The target is an RNA polymerase alpha subunit C-terminal domain-containing protein from Candidatus Rokubacteria bacterium.

Target sequence: MTTGAPEEDEEAEVASSEAYLREALGKTLEELALPARAINALKGADMHVVADLVQKSETDLVDVKNLGEKSIDEIKAALATLGLSLGMRIDPNVLGALGRGIAGELR

Starting nanobody, numbered sequentially: DVQLQASGGGSVQAGGSLRLSCVASQNLGAFYLLGWYRQVPGSQRERVALIAGPYISYAGSVEGRFTISRDNAKNSIYLQMNNLKPEDSAVYYCRARGSESYWGQGTQVTVSS

Predicted starting complex, target first:
């Protein structure tokens, strides 16, 4: 990590945002303010951490069994409190660090 | 596959206001970092304002005068610029970062004394 370089200051802001993103993406679904019914429906669709959820589009969630329109609205609101959304495009290096603990692939 | 179109620049006298707009070709929710940068010819591009997750940050030189915002329904990012100064003259670029960074083509802001 270099400091003091003009271009590096700009990259420091990006790196800071990626660190926040990694922490938020690694949270379990139980850490979201959602009813247990919604969490169970998401787990039934093989989603277990926030990273699994944010990569789904709203259209993808319409197809999840036992997940109604109200639950989808609640999911969007819960993600918004973390500054997240459905359908996110995430740098594969960030995802790699979460999935298997392979931190060396972040950059 | 992601396009950003910046607009709203122009010429204004010192003390004036401008509002920049940036329209994305895709849902803004796809990106965890949205921002405005500016560049004067011969200088490096510098950060002006960022939305990163739940946080908003500004360069010290514009804090209190500029406001970044977004309108998800319009896939748009805005920069409200008040109390403009000659040193704010630059080409302003919007940015969206998800799997990689995407940049707008720029919009010129010229502030005269």
């Amino acid at each position: 990590m270099t400091t003091g370089a003009p271009e590096e200051d700009e990259e420091a802001e990006v790196a800071s945002s990626e660190a926040y993103l990694r922490e938020a993406l690694g949270k379990t679904l139980e850490e979201l303010a959602l009813p247990a019914r919604a969490i169970n429906a998401l787990k039934g669709a093989d989603m277990h951490v926030v990273a699994d959820l944010v990569q789904k589009s709203e259209t993808d969630l319409v197809d999840v069994k036992n997940l109604g329109e109200k639950s989808i609205d609640e999911i969007k609101a819960a993600l918004a409190t973390l500054g997240l959304s459905l359908g996110m495009r995430i740098d594969p290096n960030v995802l790699g660090a979460l999935g298997r603990g392979i931190a060396g692939e972040l950059r | 596959d992601v396009q950003l179109q910046a607009s709203g620049g122009g010429s204004v006298q010192a003390g004036g206001s401008l509002r920049l707009s940036c329209v994305a070709s895709q849902n803004l929710g796809a990106f965890y970092l949205l921002g405005w940068y500016r560049q004067v010819p011969g200088s490096q591009r510098e950060r002006v304002a960022l939305i990163a997750g739940p946080y908003i940050s500004y360069a010290g030189s514009v804090e209190g005068r500029f406001t970044i915002s977004r309108d998800n329904a319009k896939n748009s990012i805005y920069l409200q610029m008040n109390n403009l100064k000659p040193e704010d003259s630059a080409v302003y670029y919007c940015r969206a970062r998800g799997s990689e960074s995407y940049w707008g083509q720029g919009t010129q802001v010229t502030v005269s004394s």

All structures and binding outcomes here are predictions from modeled complexes, not measurements.

## Position 55

Tryptophan in place of the binder's Tyr55 probably makes little difference to predicted binding. The CDR2 tyrosine rests against the target's Tyr20, while the larger ring only grazes it. Elsewhere, the binder's Arg47 gains a backbone hydrogen bond to the target's Glu10, which may offset the loss. Tyrosine stays.

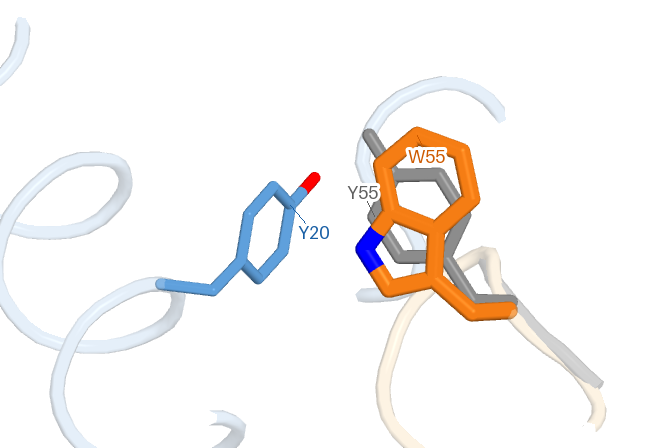
Tryptophan (orange) in place of Tyr55 (gray), with the target's Tyr20 in blue. Throughout, dashed lines are the polar contacts of just the one model drawn; the text counts only contacts that most of the models share.

## Position 99

The binder is altered by histidine in place of Ser99, in CDR3, and its modeled grip loosens sharply. The backbone hydrogen bond to the target's Arg89 survives, but histidine lies against the target's Pro92, where serine lay against Arg89. Losing that close fit with the arginine may contribute, and the swap is dropped.

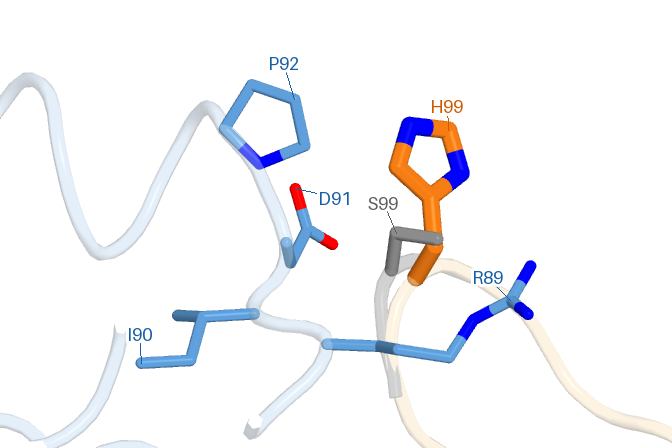
Histidine in place of Ser99, beside target residues Arg89, Ile90, Asp91 and Pro92.

## Position 29

Glutamine in place of the binder's Gly29 seems to leave predicted affinity about intact. This CDR1 glycine only brushes the target's Ser85, Leu86 and Met88. The mutant adds a backbone hydrogen bond to Ser85, but it brings no clear benefit, so glycine remains.

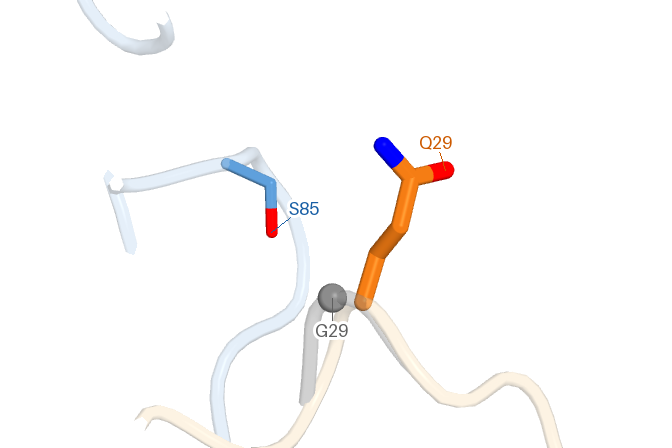
Glutamine in place of Gly29, near the target's Ser85.

## Positions 54 and 57

Arginine in place of Pro54 and tyrosine in place of Ser57, both in CDR2, probably impair predicted binding severely. The proline had nestled against the target's Tyr20, Leu82 and Gly83, while the serine hardly reached its Glu13. The mutant has no reliable placement on the target and is discarded. A long, charged side chain may suit the proline's largely nonpolar patch poorly, but either swap could be responsible.

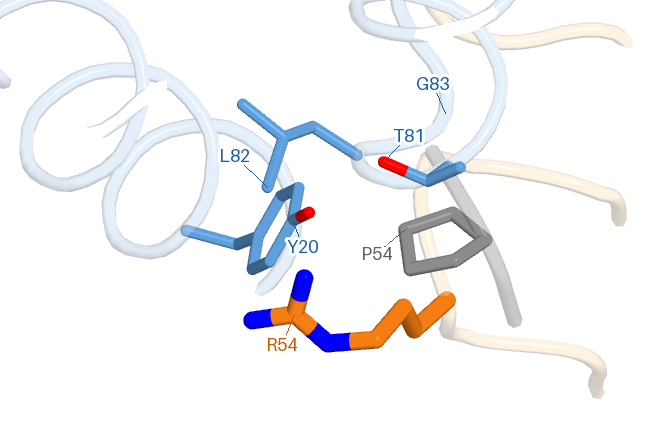
Arginine in place of Pro54, overlaid on the earlier design's pose, with target residues Tyr20, Thr81, Leu82 and Gly83.

## Positions 33 and 98

The binder takes valine in place of Leu33 and serine in place of Gly98, and its computed hold becomes far weaker. Leu33, in CDR1, had made hydrophobic contact with the target's Val14, and Gly98, in CDR3, had skimmed the target's loop from Arg89 to Asp91. No convincing complex emerges. Valine may be too short, or serine may crowd the loop, and neither is kept.

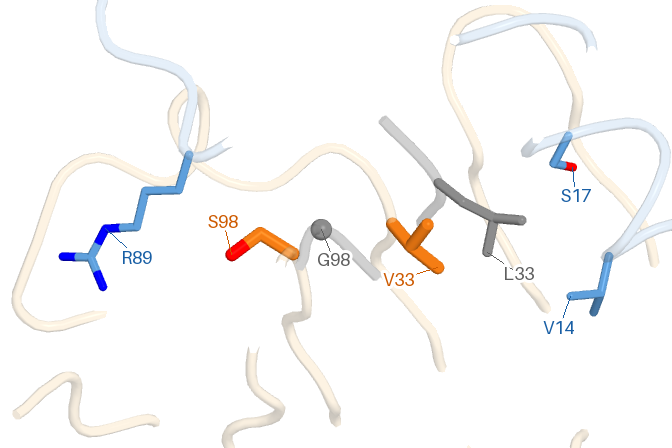
Valine in place of Leu33 and serine in place of Gly98, with target residues Val14, Ser17 and Arg89.

## Position 54

Alanine in place of the binder's Pro54 seems to diminish predicted affinity. It keeps only faint contact with the target's Tyr20, Leu82 and Gly83, and the binder shifts. New contacts appear, including a salt bridge from the binder's Arg95 to the target's Glu10, but they do not compensate. Proline stays, its ring presumably filling this patch or steadying CDR2 better than a methyl group can.

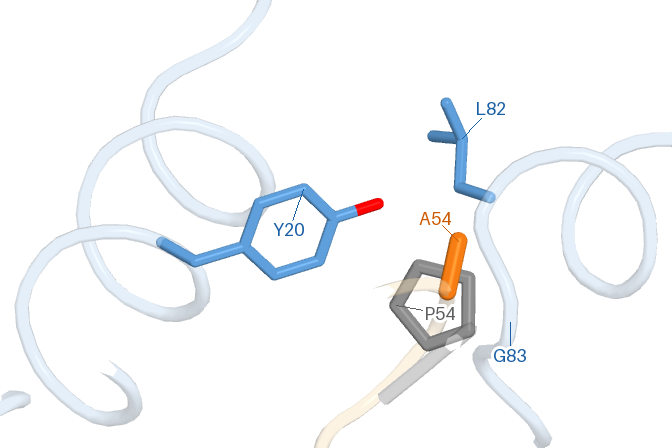
Alanine in place of Pro54, facing target residues Tyr20, Leu82 and Gly83.

## Position 99 again

Glutamine in place of the binder's Ser99 probably weakens predicted binding. Like serine, it lies against the target's Arg89 and shares a backbone hydrogen bond with it. The binder's Arg95 even gains a salt bridge to the target's Glu10. These contacts do not explain the decline, and the swap is set aside.

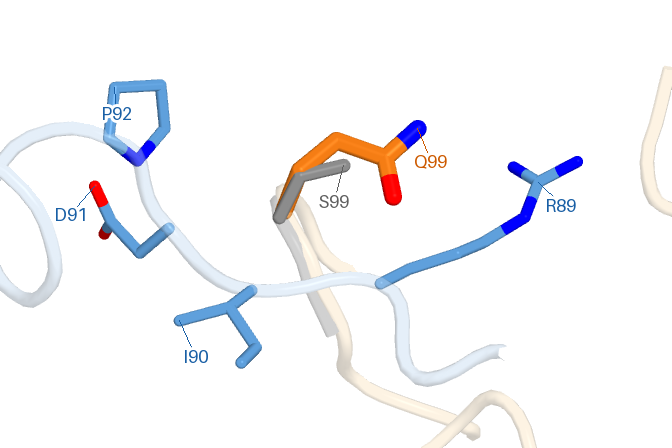
Glutamine in place of Ser99, alongside target residues Arg89 to Pro92.

## Positions 29 and 97

With asparagine in place of Gly29 and serine in place of Arg97, the binder's modeled grip slackens greatly. The mutant's position on the target becomes uncertain, and it is dropped. Gly29 had contributed little contact, but Arg97, in CDR3, had touched the target's Val14 and formed salt bridges with its Glu18 and Asp91. Removing the charge between those two acids is a plausible cause, though the asparagine may also matter.

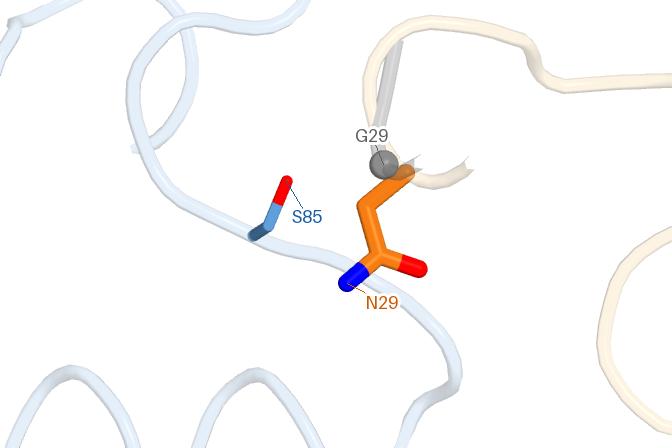
Asparagine in place of Gly29, with the target's Ser85.

## Position 97

Lysine in place of the binder's Arg97 seems to enhance predicted affinity. It preserves both salt bridges, to the target's Glu18 and Asp91, along with the Val14 contact. The binder's Arg47 also gains a backbone hydrogen bond to the target's Glu10, though that came without benefit in the Tyr55 mutant. Perhaps lysine's compact charged tip simply fits between the acids better. This mutant becomes the best design so far.

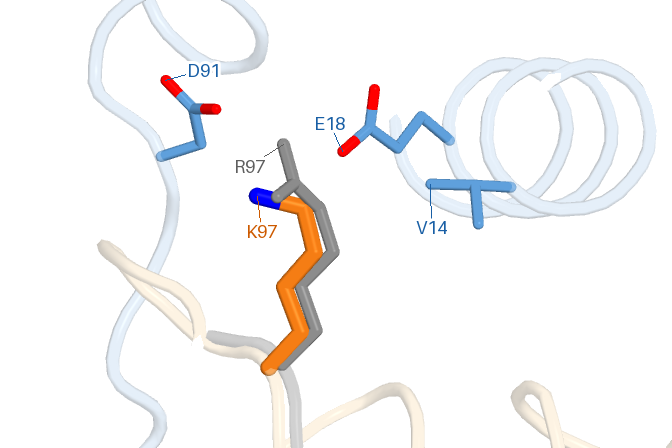
Lysine in place of Arg97, among target residues Val14, Glu18 and Asp91.

## Position 52

Valine in place of Ala52, in CDR2, probably impairs predicted binding relative to the lysine design. It presses against the target's Ser17, which alanine scarcely reached, but offers the serine's hydroxyl no partner. In the binder's framework, Tyr37 and Trp103 gain contact with the target's Glu10, while Arg47 loses its hydrogen bond there and Gln44 parts from the target's Glu7. Nonpolar bulk appears unhelpful here, so valine is not kept.

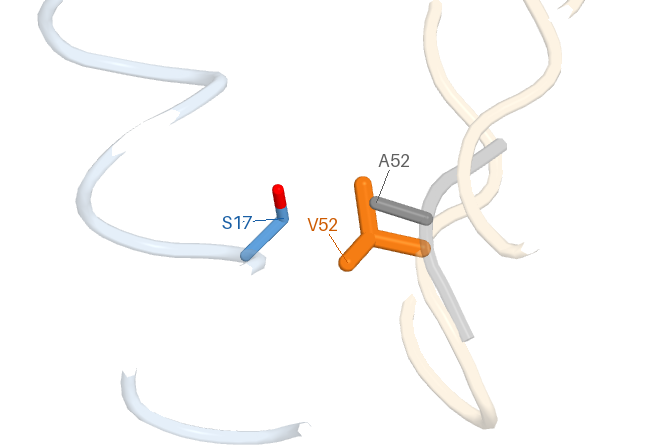
Valine in place of Ala52, next to the target's Ser17.

## Positions 97 and 102

CDR3 is altered by histidine in place of Lys97 and aspartate in place of Tyr102, and the predicted grip is much loosened. Lysine had bridged the target's Glu18 and Asp91, and tyrosine had hydrogen-bonded to its Arg89. The mutant finds no dependable binding position and is discarded. Histidine is shorter and mostly uncharged at neutral pH, so it probably serves the two acids poorly, but its effect cannot be separated from the aspartate's.

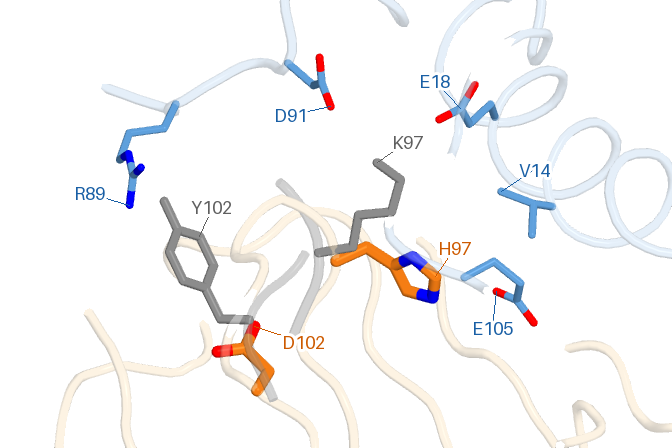
Histidine in place of Lys97 and aspartate in place of Tyr102, with target residues Val14, Glu18, Arg89, Asp91 and Glu105.

## Back to position 99

Phenylalanine in place of the binder's Ser99 seems to cut predicted affinity steeply. The ring settles against the target's Asp91 and Pro92, giving up both serine's contact with Arg89 and the backbone hydrogen bond. The binder's Lys97 also loses its salt bridge to Asp91. As with histidine, a ring that favors Pro92 over Arg89 appears costly, and the swap is dropped.

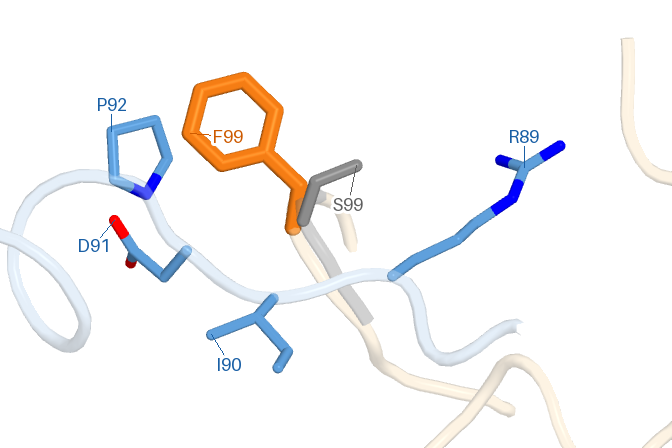
Phenylalanine in place of Ser99, by target residues Arg89 to Pro92.

## Position 30

Glutamate in place of Ala30, in CDR1, probably improves predicted binding. Alanine already lay against the target's Arg89 and made a backbone hydrogen bond with it. Glutamate keeps both and adds a salt bridge. The binder's Phe31 also moves against Arg89, while its Gln26 and Tyr102 lose their hydrogen bonds to it. The new charge pair apparently outweighs those losses, and glutamate joins Lys97 in the best design so far.

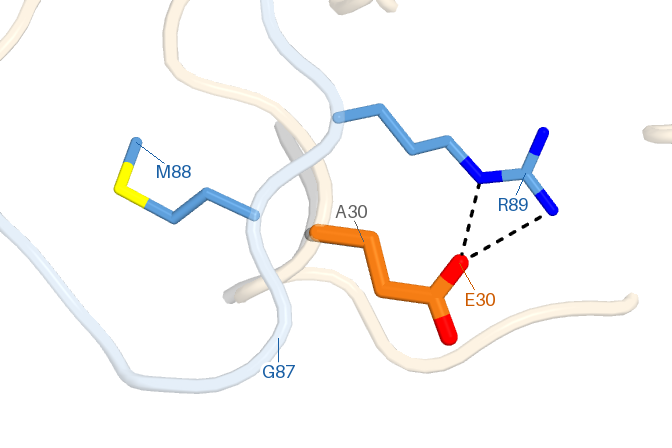
Glutamate in place of Ala30, with target residues Gly87, Met88 and Arg89.

## Position 29 revisited

The binder receives isoleucine in place of Gly29, and its computed hold weakens drastically. Glycine's light touch on the target's Ser85, Leu86 and Met88 gives way to a complex too uncertain to interpret. Glutamine was tolerated here in the starting design, so size alone is an unlikely explanation. Isoleucine's branching close to the backbone may strain CDR1, and glycine stays.

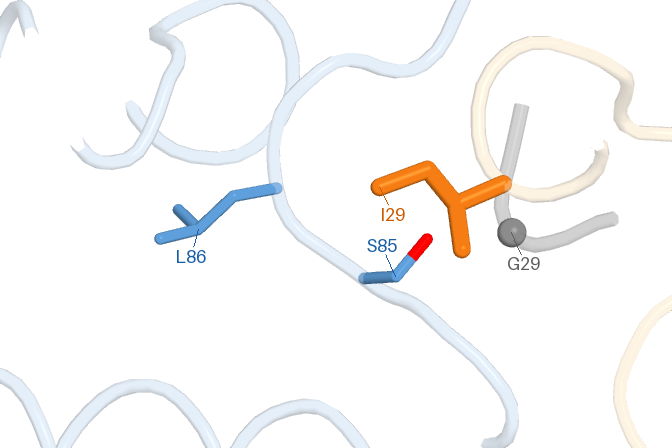
Isoleucine in place of Gly29, near the target's Ser85 and Leu86.

## Positions 32 and 98

Threonine in place of Tyr32 and methionine in place of Gly98 seem to reduce predicted affinity greatly. The CDR1 tyrosine had hydrogen-bonded to the target's Glu18 and leaned on both Glu18 and Leu21, while the CDR3 glycine had a backbone hydrogen bond to its Asp91. The mutant cannot be placed with confidence and is dropped. Threonine may lack the reach, methionine may obstruct the backbone's approach, or both.

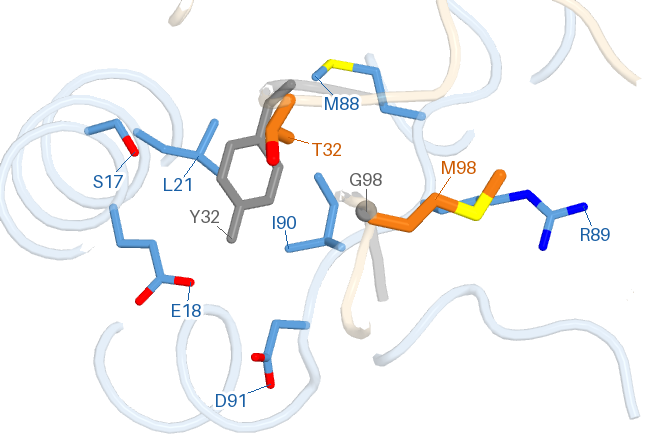
Threonine in place of Tyr32 and methionine in place of Gly98, overlaid on the earlier pose, with target residues Ser17, Glu18, Leu21 and Met88 to Asp91.

## Positions 52 and 99

Asparagine in place of Ala52 and tryptophan in place of Ser99 probably strengthen predicted binding. Unlike alanine or valine, asparagine hydrogen-bonds to both the side chain and the backbone of the target's Ser17. Tryptophan loses serine's backbone hydrogen bond but stays against the target's Arg89, which histidine and phenylalanine did not.

The binder's Tyr32 gains contact with the target's Ile90 and Asp91, and its Leu50 with Glu13, while its Phe31 leaves Arg89 and its Lys97 leaves Val14. Neither swap is tested alone, so the credit belongs to the pair, and both are carried forward.

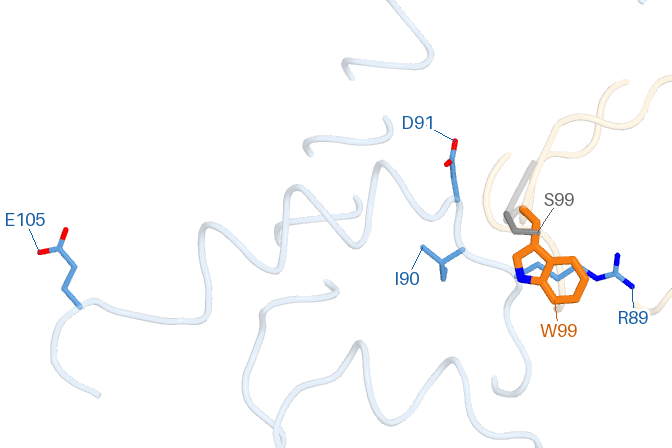
Tryptophan in place of Ser99, with target residues Arg89, Ile90, Asp91 and Glu105.

## What this target wants

The best design overall carries Glu30, Asn52, Lys97 and Trp99. Its modeled interface is confident, and it is predicted to bind far better than the starting nanobody.

Final sequence: DVQLQASGGGSVQAGGSLRLSCVASQNLGEFYLLGWYRQVPGSQRERVALINGPYISYAGSVEGRFTISRDNAKNSIYLQMNNLKPEDSAVYYCRAKGWESYWGQGTQVTVSS

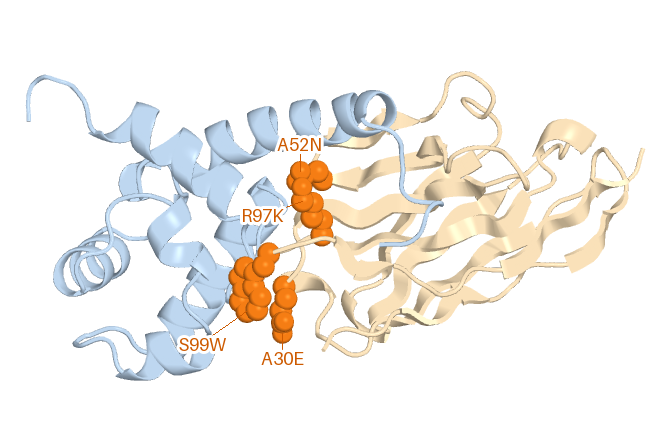
The final complex, with the target in pale blue, the binder in pale orange and the changed side chains as orange spheres.

The predictions favor complementary charges at two sites. The target's Arg89 pairs with the binder's Asp1 and Glu30, and its Glu18 and Asp91 pair with a positive side chain at binder position 97, where lysine does better than arginine.

Along the target's helix, the models favor keeping the binder's Tyr32 against Glu18 and Leu21, and its Leu33 against Val14. Position 54 does better with proline than alanine, while 55 accepts tyrosine or tryptophan. Asparagine at 52, hydrogen-bonding to the target's Ser17, is favored in combination with tryptophan at 99. Glycine at 98 lies backbone to backbone with the target's Asp91.

The predictions argue against isoleucine at binder position 29, valine at 52, and histidine, glutamine or phenylalanine at 99. Removing the charge at 97 or adding a side chain at 98 also looks risky, although those changes appear only alongside other swaps.